The target is a TetR/AcrR family transcriptional regulator C-terminal domain-containing protein from Oscillospiraceae.

Target sequence: MAQTTKRALAESMKKLLAKSPLDKITVKDLVEDCGVNRQTFYYHFHDVYDLVEWIFREEFANIAREEIDYGRWSEVLYRLADHLTENRALILNVYNSISHGEVTRYVNRVLRPYVAAIVEEQAKGIRVSLENRDFVTDLYTQGAAGLMCNWIETGMRRSQLLRLEKFEQAVDGSLGLVLKNFEGK

Starting binder: MSKEELRKELRKAKKKFFKVDKIFIYLLMFGGSSPETEKVIEEAEKALFKLFLKILQLKKKIS

Predicted complex (target, then binder):
């Protein structure tokens, strides 16, 4: 019963996001579309962002990152791309509500902890300052983010994901050499 | 540590990583821009870095 009502509100939110930016959607819009009253909405959610969080958790509850082999960049990027593709309309609408600069910042923030960990592991045994490790992390993060942002902006077609494999090859062949170039500096 | 102990530690680190990762993605997409939210995001970033690094190191030791 409670899950059925939450699911109905979620389907209404997805429908509205296909037509309007997230920041323009109100509780009034949702309850009118769903055929419930405001009290029913507030019984389940504090605000529209709380509902979007619930959708995010529900839609991604069955994607267990334990099955992802984090030893390969391509698997991480493909899993993230599959995740975004399963929610294409929501992702495109959210990105249309955010300026291009903010989209870029968001994608960089998502990727940076992973890249930083890979850089830290690859820097083992190489004397590279924290400042230069941060620079190398930013370089590779922005490279990956640029490819992801381009993929999002050009329609998130699966055929375009082959570029992520090329990116992995470039990282595998270059990261150690780049770090070595900063050794002792 | 035995390979069995390393695999147990790897599973433990992966479970914690996925919990923090879900919160991190949620806060980035929907958490707003308050200083309090930004501080939580920064803490999550640091935790994800440490957990992912631990996962990489454990996988290397097992292989």
């Amino acid at each position: 019963m409670a899950q059925t009502t939450k699911r109905a509100l979620a389907e209404s939110m997805k429908k509205l996001l296909a037509k309007s930016p997230l920041d323009k959607i109100t509780v009034k819009d949702l309850v009118e579309d769903c055929g419930v009253n405001r009290q029913t909405f507030y019984y389940h959610f504090h605000d529209v962002y709380d509902l979007v969080e619930w959708i995010f958790r529900e839609e991604f509850a069955n994607i267990a990152r334990e099955e992802i082999d984090y030893g390969r960049w391509s698997e991480v990027l493909y899993r993230l791309a599959d995740h975004l593709t399963e929610n294409r309309a929501l992702i495109l609408n959210v990105y249309n509500s955010i300026s291009h600069g903010e989209v870029t910042r968001y994608v960089n923030r998502v990727l940076r902890p992973y890249v930083a960990a890979i850089v830290e592991e690859q820097a083992k045994g190489i004397r590279v300052s924290l400042e230069n490790r941060d620079f190398v992390t930013d370089l590779y993060t922005q490279g990956a983010a640029g490819l992801m942002c381009n993929w999002i902006e050009t329609g998130m077609r699966r055929s375009q994901l082959l570029r992520l494999e090329k990116f992995e090859q470039a990282v595998d062949g270059s990261l150690g050499l780049v770090l070595k170039n900063f050794e002792g500096k | 540590m035995s390979k069995e102990e390393l695999r147990k530690e790897l599973r433990k680190a992966k479970k914690k990583f996925f919990k923090v990762d879900k919160i991190f993605i949620y806060l980035l997409m929907f958490g707003g821009s308050s200083p309090e939210t930004e501080k939580v995001i920064e803490e999550a970033e640091k935790a994800l870095f440490k957990l992912f690094l631990k996962i990489l190191q454990l996988k290397k030791k097992i292989s």

Every structure and outcome here reflects how a predictive model saw the interface, and none was measured in a laboratory.

The first variant, K14→L + F30→Y + F52→L, was predicted to diminish binding relative to the starting binder, which remained the parent, meaning the best design so far. On the binder's first helix, K14 had only grazed target I68, while F30 lay against target F56. On its second helix, F52 had nestled among target Y70, Y114, A117 and I118. The variant could not be placed reliably. Losing an aromatic ring from that hydrophobic cluster is a plausible cause, but the three mutations cannot be separated.

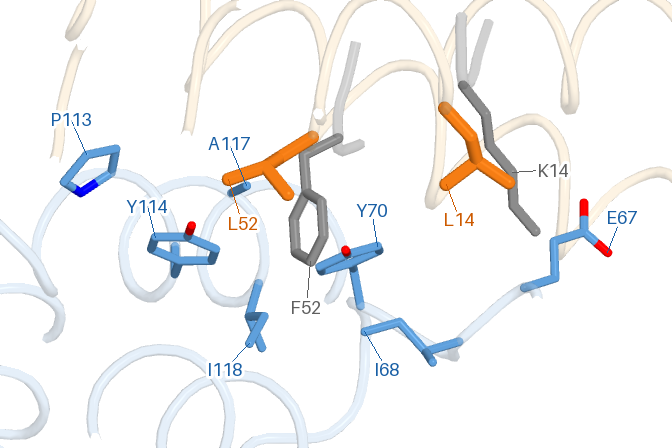
F52→L and K14→L near target I68, Y70, Y114, A117 and I118, with old side chains gray, new ones orange and target residues blue. Dashes in these pictures mark polar contacts in a single prediction; the text goes by what most predictions agree on, which may be fewer bonds.

I41→L, in the second helix, was also predicted to diminish binding and was dropped. I41 had made only glancing contact with target R109, and the leucine version had no dependable binding mode. So marginal a contact does not explain the cost of exchanging two isomers.

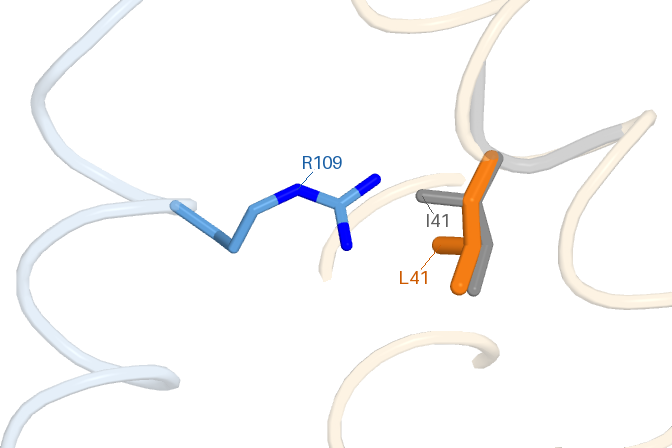
I41→L beside target R109, overlaid on the parent's pose.

K14→H + F49→M was predicted to boost binding and became the parent. H14 brushed target I68 as lysine had, and M49, in the second helix, covered target A116, A117 and E120 as phenylalanine had. The binder shifted, however. Its I25, M29 and F30 gained packing on target A61, R57 and W54, respectively, while its D21 lost a hydrogen bond to target Y114 and its F24 left target V110 and P113. The gain may have come from this reseating, with neither mutation individually creditable.

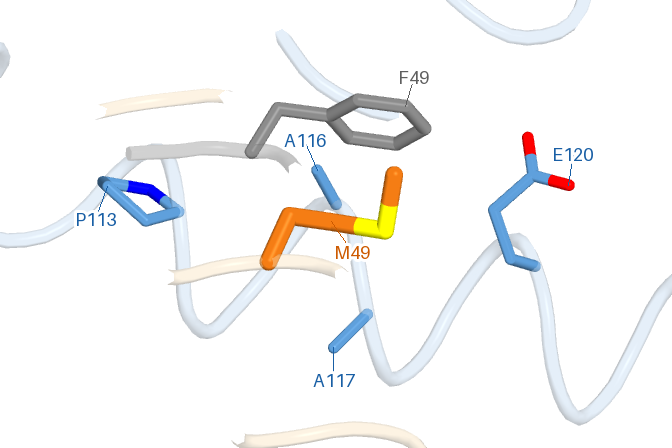
F49→M with target P113, A116, A117 and E120.

With L48→F, predicted binding diminished sharply, and leucine was kept. L48 had rested on target P113 from the second helix, whereas the variant found no convincing position. A larger, rigid ring may not fit where the two helices meet.

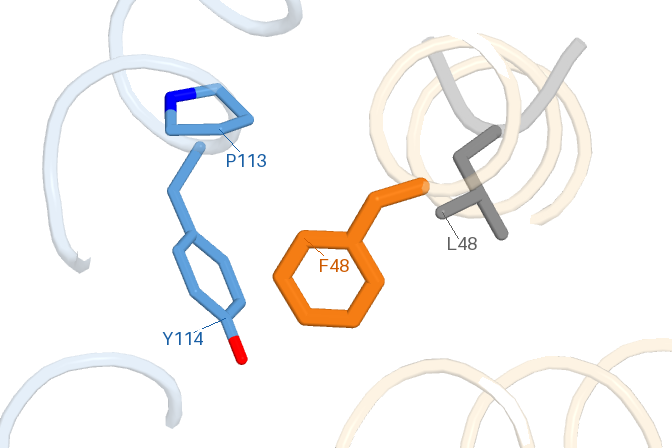
L48→F near target P113 and Y114.

M49→L was likewise predicted to diminish binding greatly and was discarded. Methionine had lain across target A116, A117 and E120, but with leucine the complex became uncertain. Both side chains are hydrophobic and similar in size, so shape may have mattered, although the contacts do not show how.

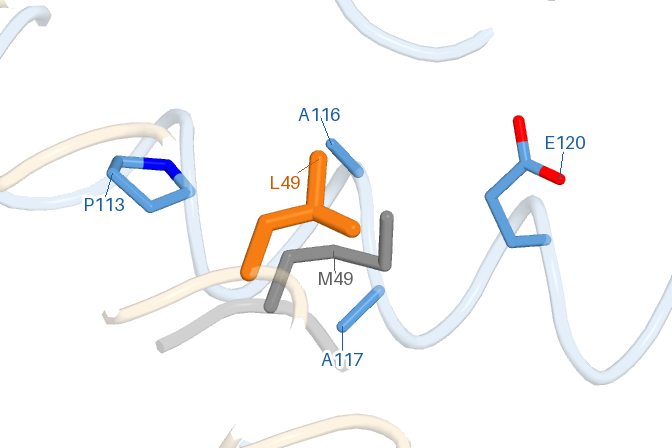
M49→L with target P113, A116, A117 and E120.

E42→L left predicted binding essentially unchanged and was not adopted. Both side chains sat at the fringe of target R109. Elsewhere, binder L28 picked up target Y106 and binder E45 picked up target R112, to no net benefit. This second-helix position appeared too peripheral for its charge to matter much.

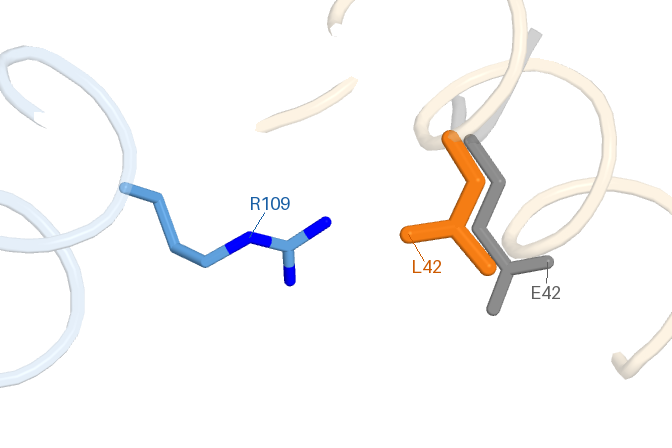
E42→L beside target R109.

I41→W was predicted to diminish binding severely, so the parent stood. Isoleucine had just reached target R109, and the tryptophan variant could not be positioned with confidence. The bulky indole may have crowded its surroundings, though size cannot account for the earlier result with leucine.

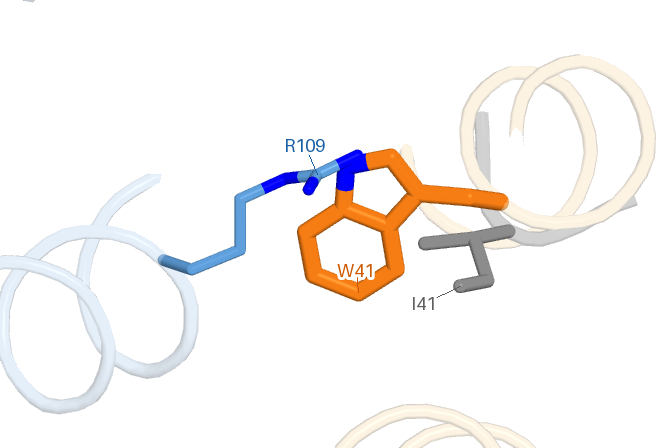
I41→W beside target R109, overlaid on the parent's pose.

The pair E38→R + K60→R greatly diminished predicted binding and was set aside. From opposite ends of the second helix, E38 had formed a salt bridge with target R109, and K60 another with target E121. No reliable pose remained. K60→R preserved the charge, whereas E38→R put a positive group where it could repel the target's arginine. That makes the reversal the likelier culprit, though it was not tested alone.

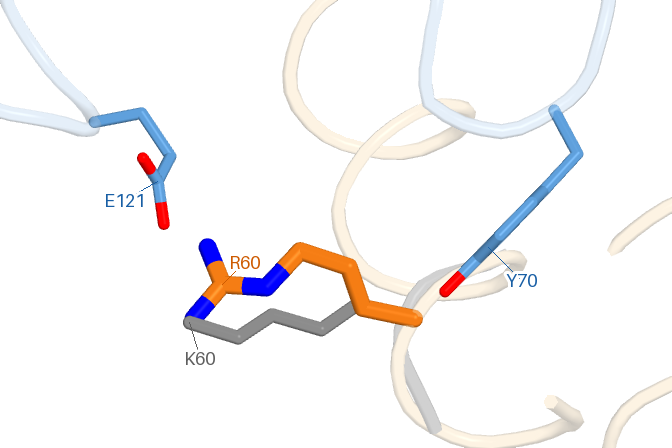
K60→R near target Y70 and E121, overlaid on the parent's pose.

A large drop in predicted binding followed F24→M, and phenylalanine stayed. In the parent, this first-helix ring lay against target R109, while the methionine variant had no well-defined placement. An aromatic face can support both the aliphatic stem and the charged tip of arginine, which a flexible methionine probably did less well.

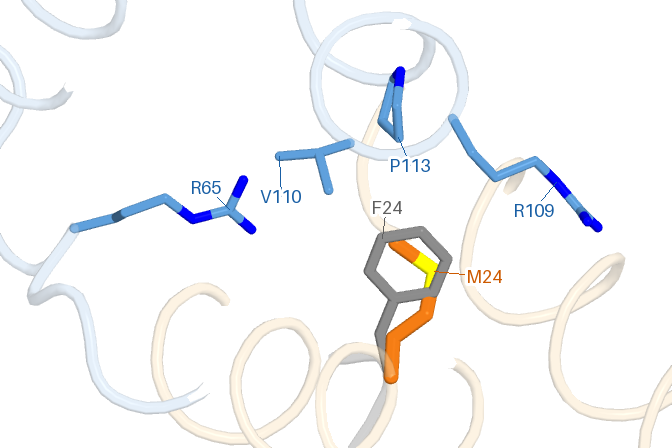
F24→M near target R109, V110 and P113, overlaid on the parent's pose.

S33→K + I41→L + L53→Y was predicted to boost binding greatly, and all three mutations were carried forward. In the loop between the binder's helices, S33 had lacked a stable partner, but K33 formed a salt bridge with target E102. In the second helix, Y53 spread over target E120 and E121, where leucine had packed only on E121. L41 still just skimmed target R109. Binder F18, L28 and M29 also gained packing on target E67, Y106 and A61, respectively. The new charge pair and broader ring are plausible contributors, but neither was isolated. I41→L, unfavorable alone in the starting binder, may simply have been tolerated here.

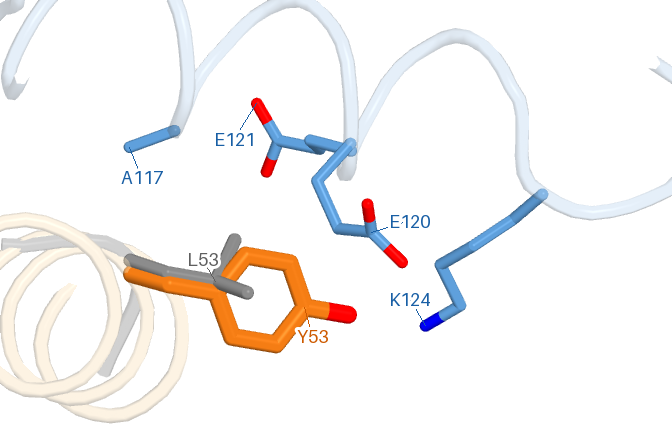
L53→Y with target A117, E120, E121 and K124.

K59→Q, near the end of the second helix, was predicted to diminish binding and was not kept. Lysine's salt bridge with target D69 gave way to hydrogen bonding with the backbone of target I68 and Y70. Binder L56 gained target I118, but binder F17, F52 and Q57 lost their respective contacts with target Y114, W73 and E121. A neutral amide apparently held this acidic loop less effectively than a positive charge.

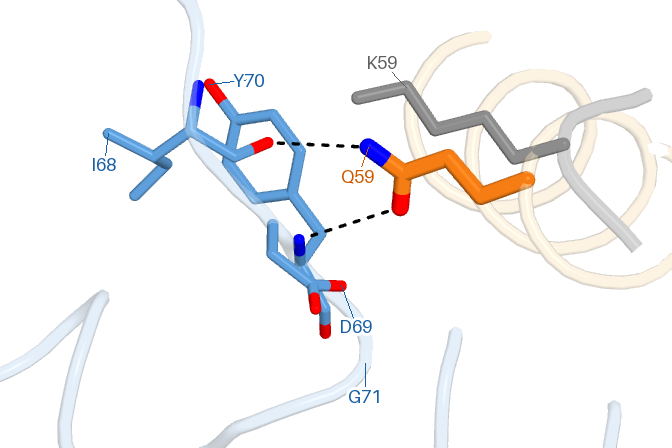
K59→Q beside target I68, D69, Y70 and G71.

Predicted binding diminished steeply with K15→S + M29→I + L56→N, leaving the parent in place. Binder K15 had been at the edge of target E67, and binder L56 at the edge of target G71, R72 and E121. M29, late in the first helix, had been far more engaged, packing on target R57, F60, A61 and Y106 with a backbone hydrogen bond to R57. The variant's pose was unresolved. A shorter, β-branched isoleucine may have fitted that pocket poorly, although the other mutations could share the blame.

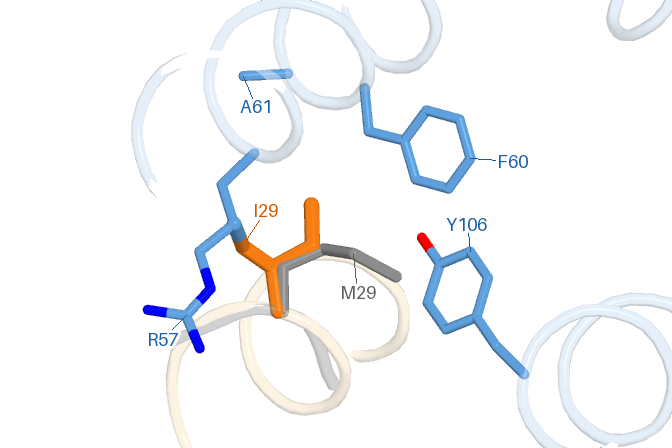
M29→I among target R57, F60, A61 and Y106.

M49→A was predicted to boost binding, giving a new parent. Methionine had packed on target A116 and A117, whereas alanine touched target P113. A methyl group may have let the second helix settle more comfortably against the target's helix. Alanine outdid methionine here, and methionine had outdone leucine, so more hydrophobic surface was not automatically an advantage.

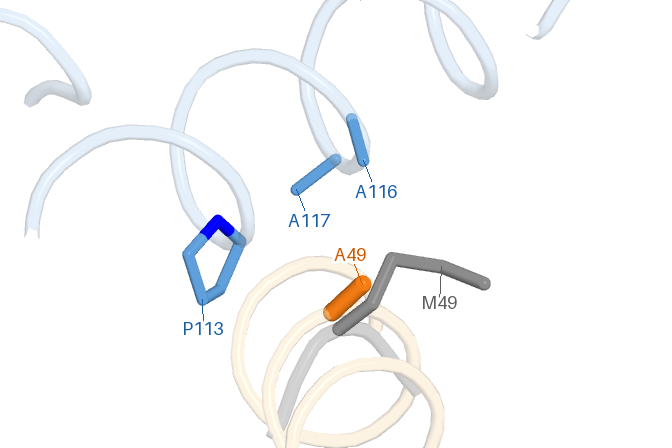
M49→A with target P113, A116 and A117.

For H14→R + E38→D, the prediction was greatly diminished binding, and neither was retained. Binder H14 had by now been packing on target D69 and hydrogen bonding to it, but arginine scarcely reached that residue despite its complementary charge. Binder E38 had formed salt bridges with target R105 and R109, while aspartate, one methylene shorter, held neither. New packing of binder F30 on target A61 did not compensate. Both losses suggest that geometry mattered alongside charge, though their shares are unknown.

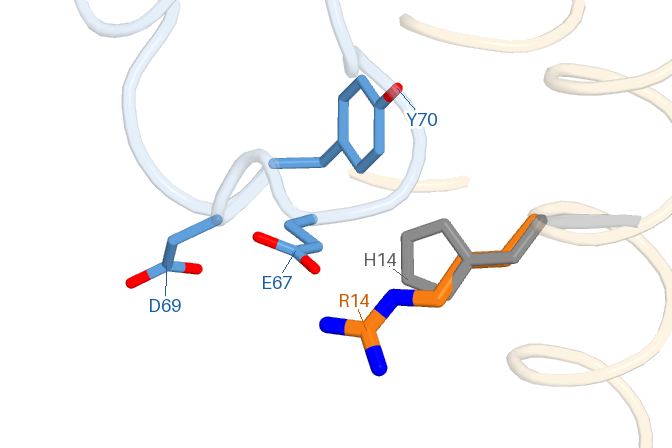
H14→R near target E67, D69 and Y70.

L28→Y was predicted to diminish binding by a wide margin and was rejected. Leucine had fitted against target Y106 and R109 from the first helix, and with tyrosine no trustworthy pose emerged. The longer ring and its polar hydroxyl probably asked for more room than this site offered.

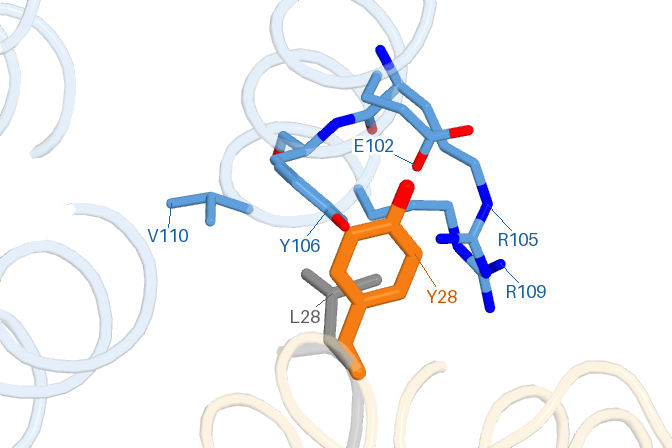
L28→Y near target R105, Y106 and R109, overlaid on the parent's pose.

D21→Q boosted predicted binding and entered the parent. Aspartate, midway along the first helix, had hardly met target A64. Glutamine packed on it and hydrogen bonded to target Y114. Binder K22 also gained a salt bridge with target E67, binder I25 reached target I63, and binder F18 traded target R65 and E66 for I68. A longer, neutral side chain seemed to suit a partly hydrophobic site that still offered a polar partner.

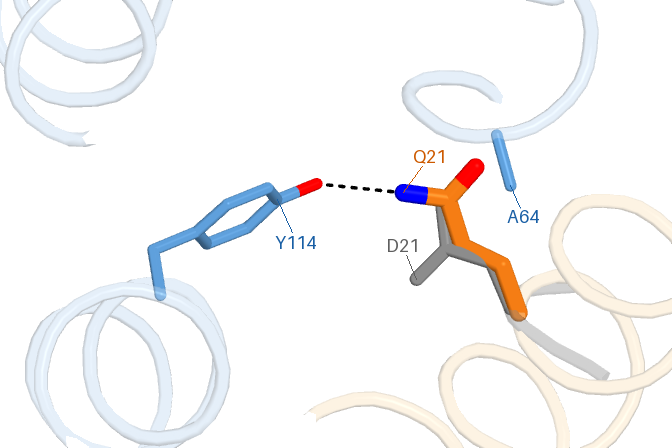
D21→Q with target A64 and Y114.

Trimming the first helix with F18→A was predicted to diminish binding, so the ring stayed. Phenylalanine had covered target E67 and I68, but alanine kept only E67. Binder K22 lost its salt bridge, I25 lost target I63, and L28 lost a backbone hydrogen bond to target R105. Binder F30 and Q57 gained contacts with target W54 and K124, without making up the difference. The ring may have helped seat the whole helix.

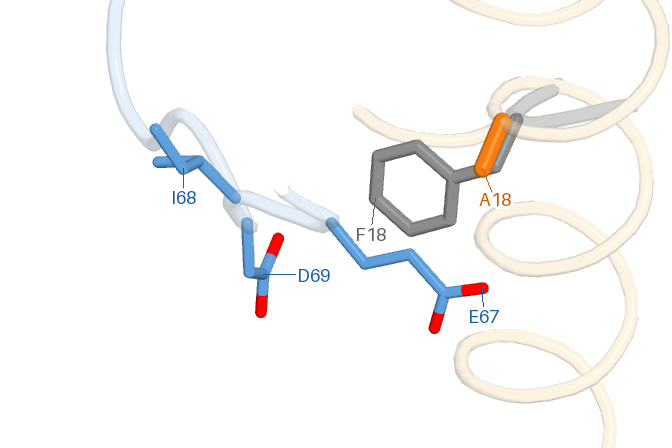
F18→A beside target E67, I68 and D69.

Q21→E + E38→I + L41→A was predicted to diminish binding greatly and was not taken forward. Binder E21 kept the hydrogen bond to target Y114 and gained a salt bridge with target R79, but gave up packing on target A64. I38 could not replace glutamate's salt bridge with target R109, and A41 lost leucine's light touch on target R105 and R109. Binder F18, K22 and L28 also lost contacts, while others formed along the first helix. No single cause was isolated, but a new salt bridge did not guarantee improvement.

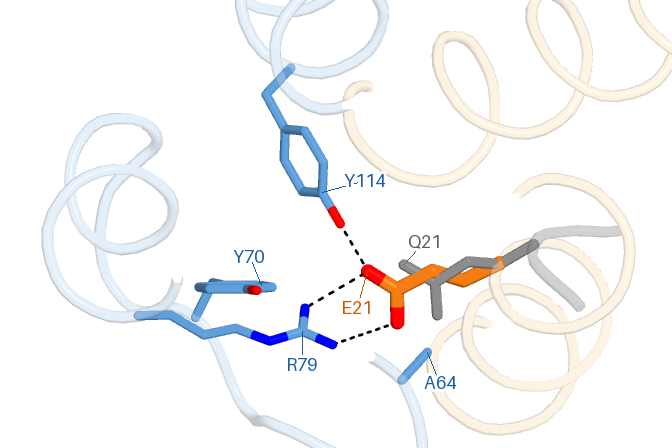
Q21→E with target A64, Y70, R79 and Y114.

The best design overall was therefore the parent produced by D21→Q. It differed from the start by K14→H + D21→Q + S33→K + I41→L + F49→A + L53→Y, had a confidently modelled interface, and was predicted to bind far better.

Final binder: MSKEELRKELRKAHKKFFKVQKIFIYLLMFGGKSPETEKVLEEAEKALAKLFYKILQLKKKIS

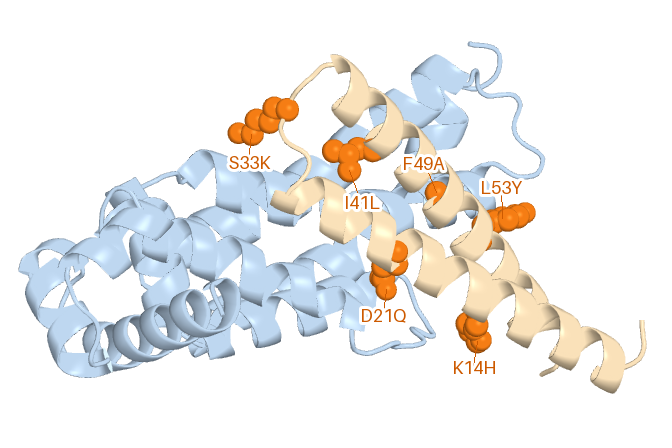
The final complex, with the target pale blue, the binder pale orange and side chains that differ from the start as orange spheres.

For this target, the predictions favored a hydrophobic interface with carefully sized side chains. The binder's first helix carried it through aromatic F18 on target E67 and I68, aromatic F24 on target R109, compact L28 against target Y106 and R109, and unbranched M29 among target F56, R57, F60, A61 and Y106. Neutral Q21 linked target A64 and Y114. On the second helix, leucine at 48 and a small alanine at 49 suited target P113, while F52 and Y53 laid rings over target Y70, W73, Y114, A117, E120 and E121.

Around that core, the favored designs matched the target's charges, with binder E38 and E45 facing target R109, and binder lysines 22, 33, 59 and 60 meeting target E67, E102, D69 and E121, respectively. Binder H14 added a hydrogen bond to target D69. The predictions argued against bulky rings at binder positions 28, 41 and 48, leucine at 49, removing the rings at 18 or 24, and neutralizing K59. Every variant that replaced E38 also fared much worse, though always alongside other mutations, so the predictions favored keeping both the charge and the reach of that glutamate.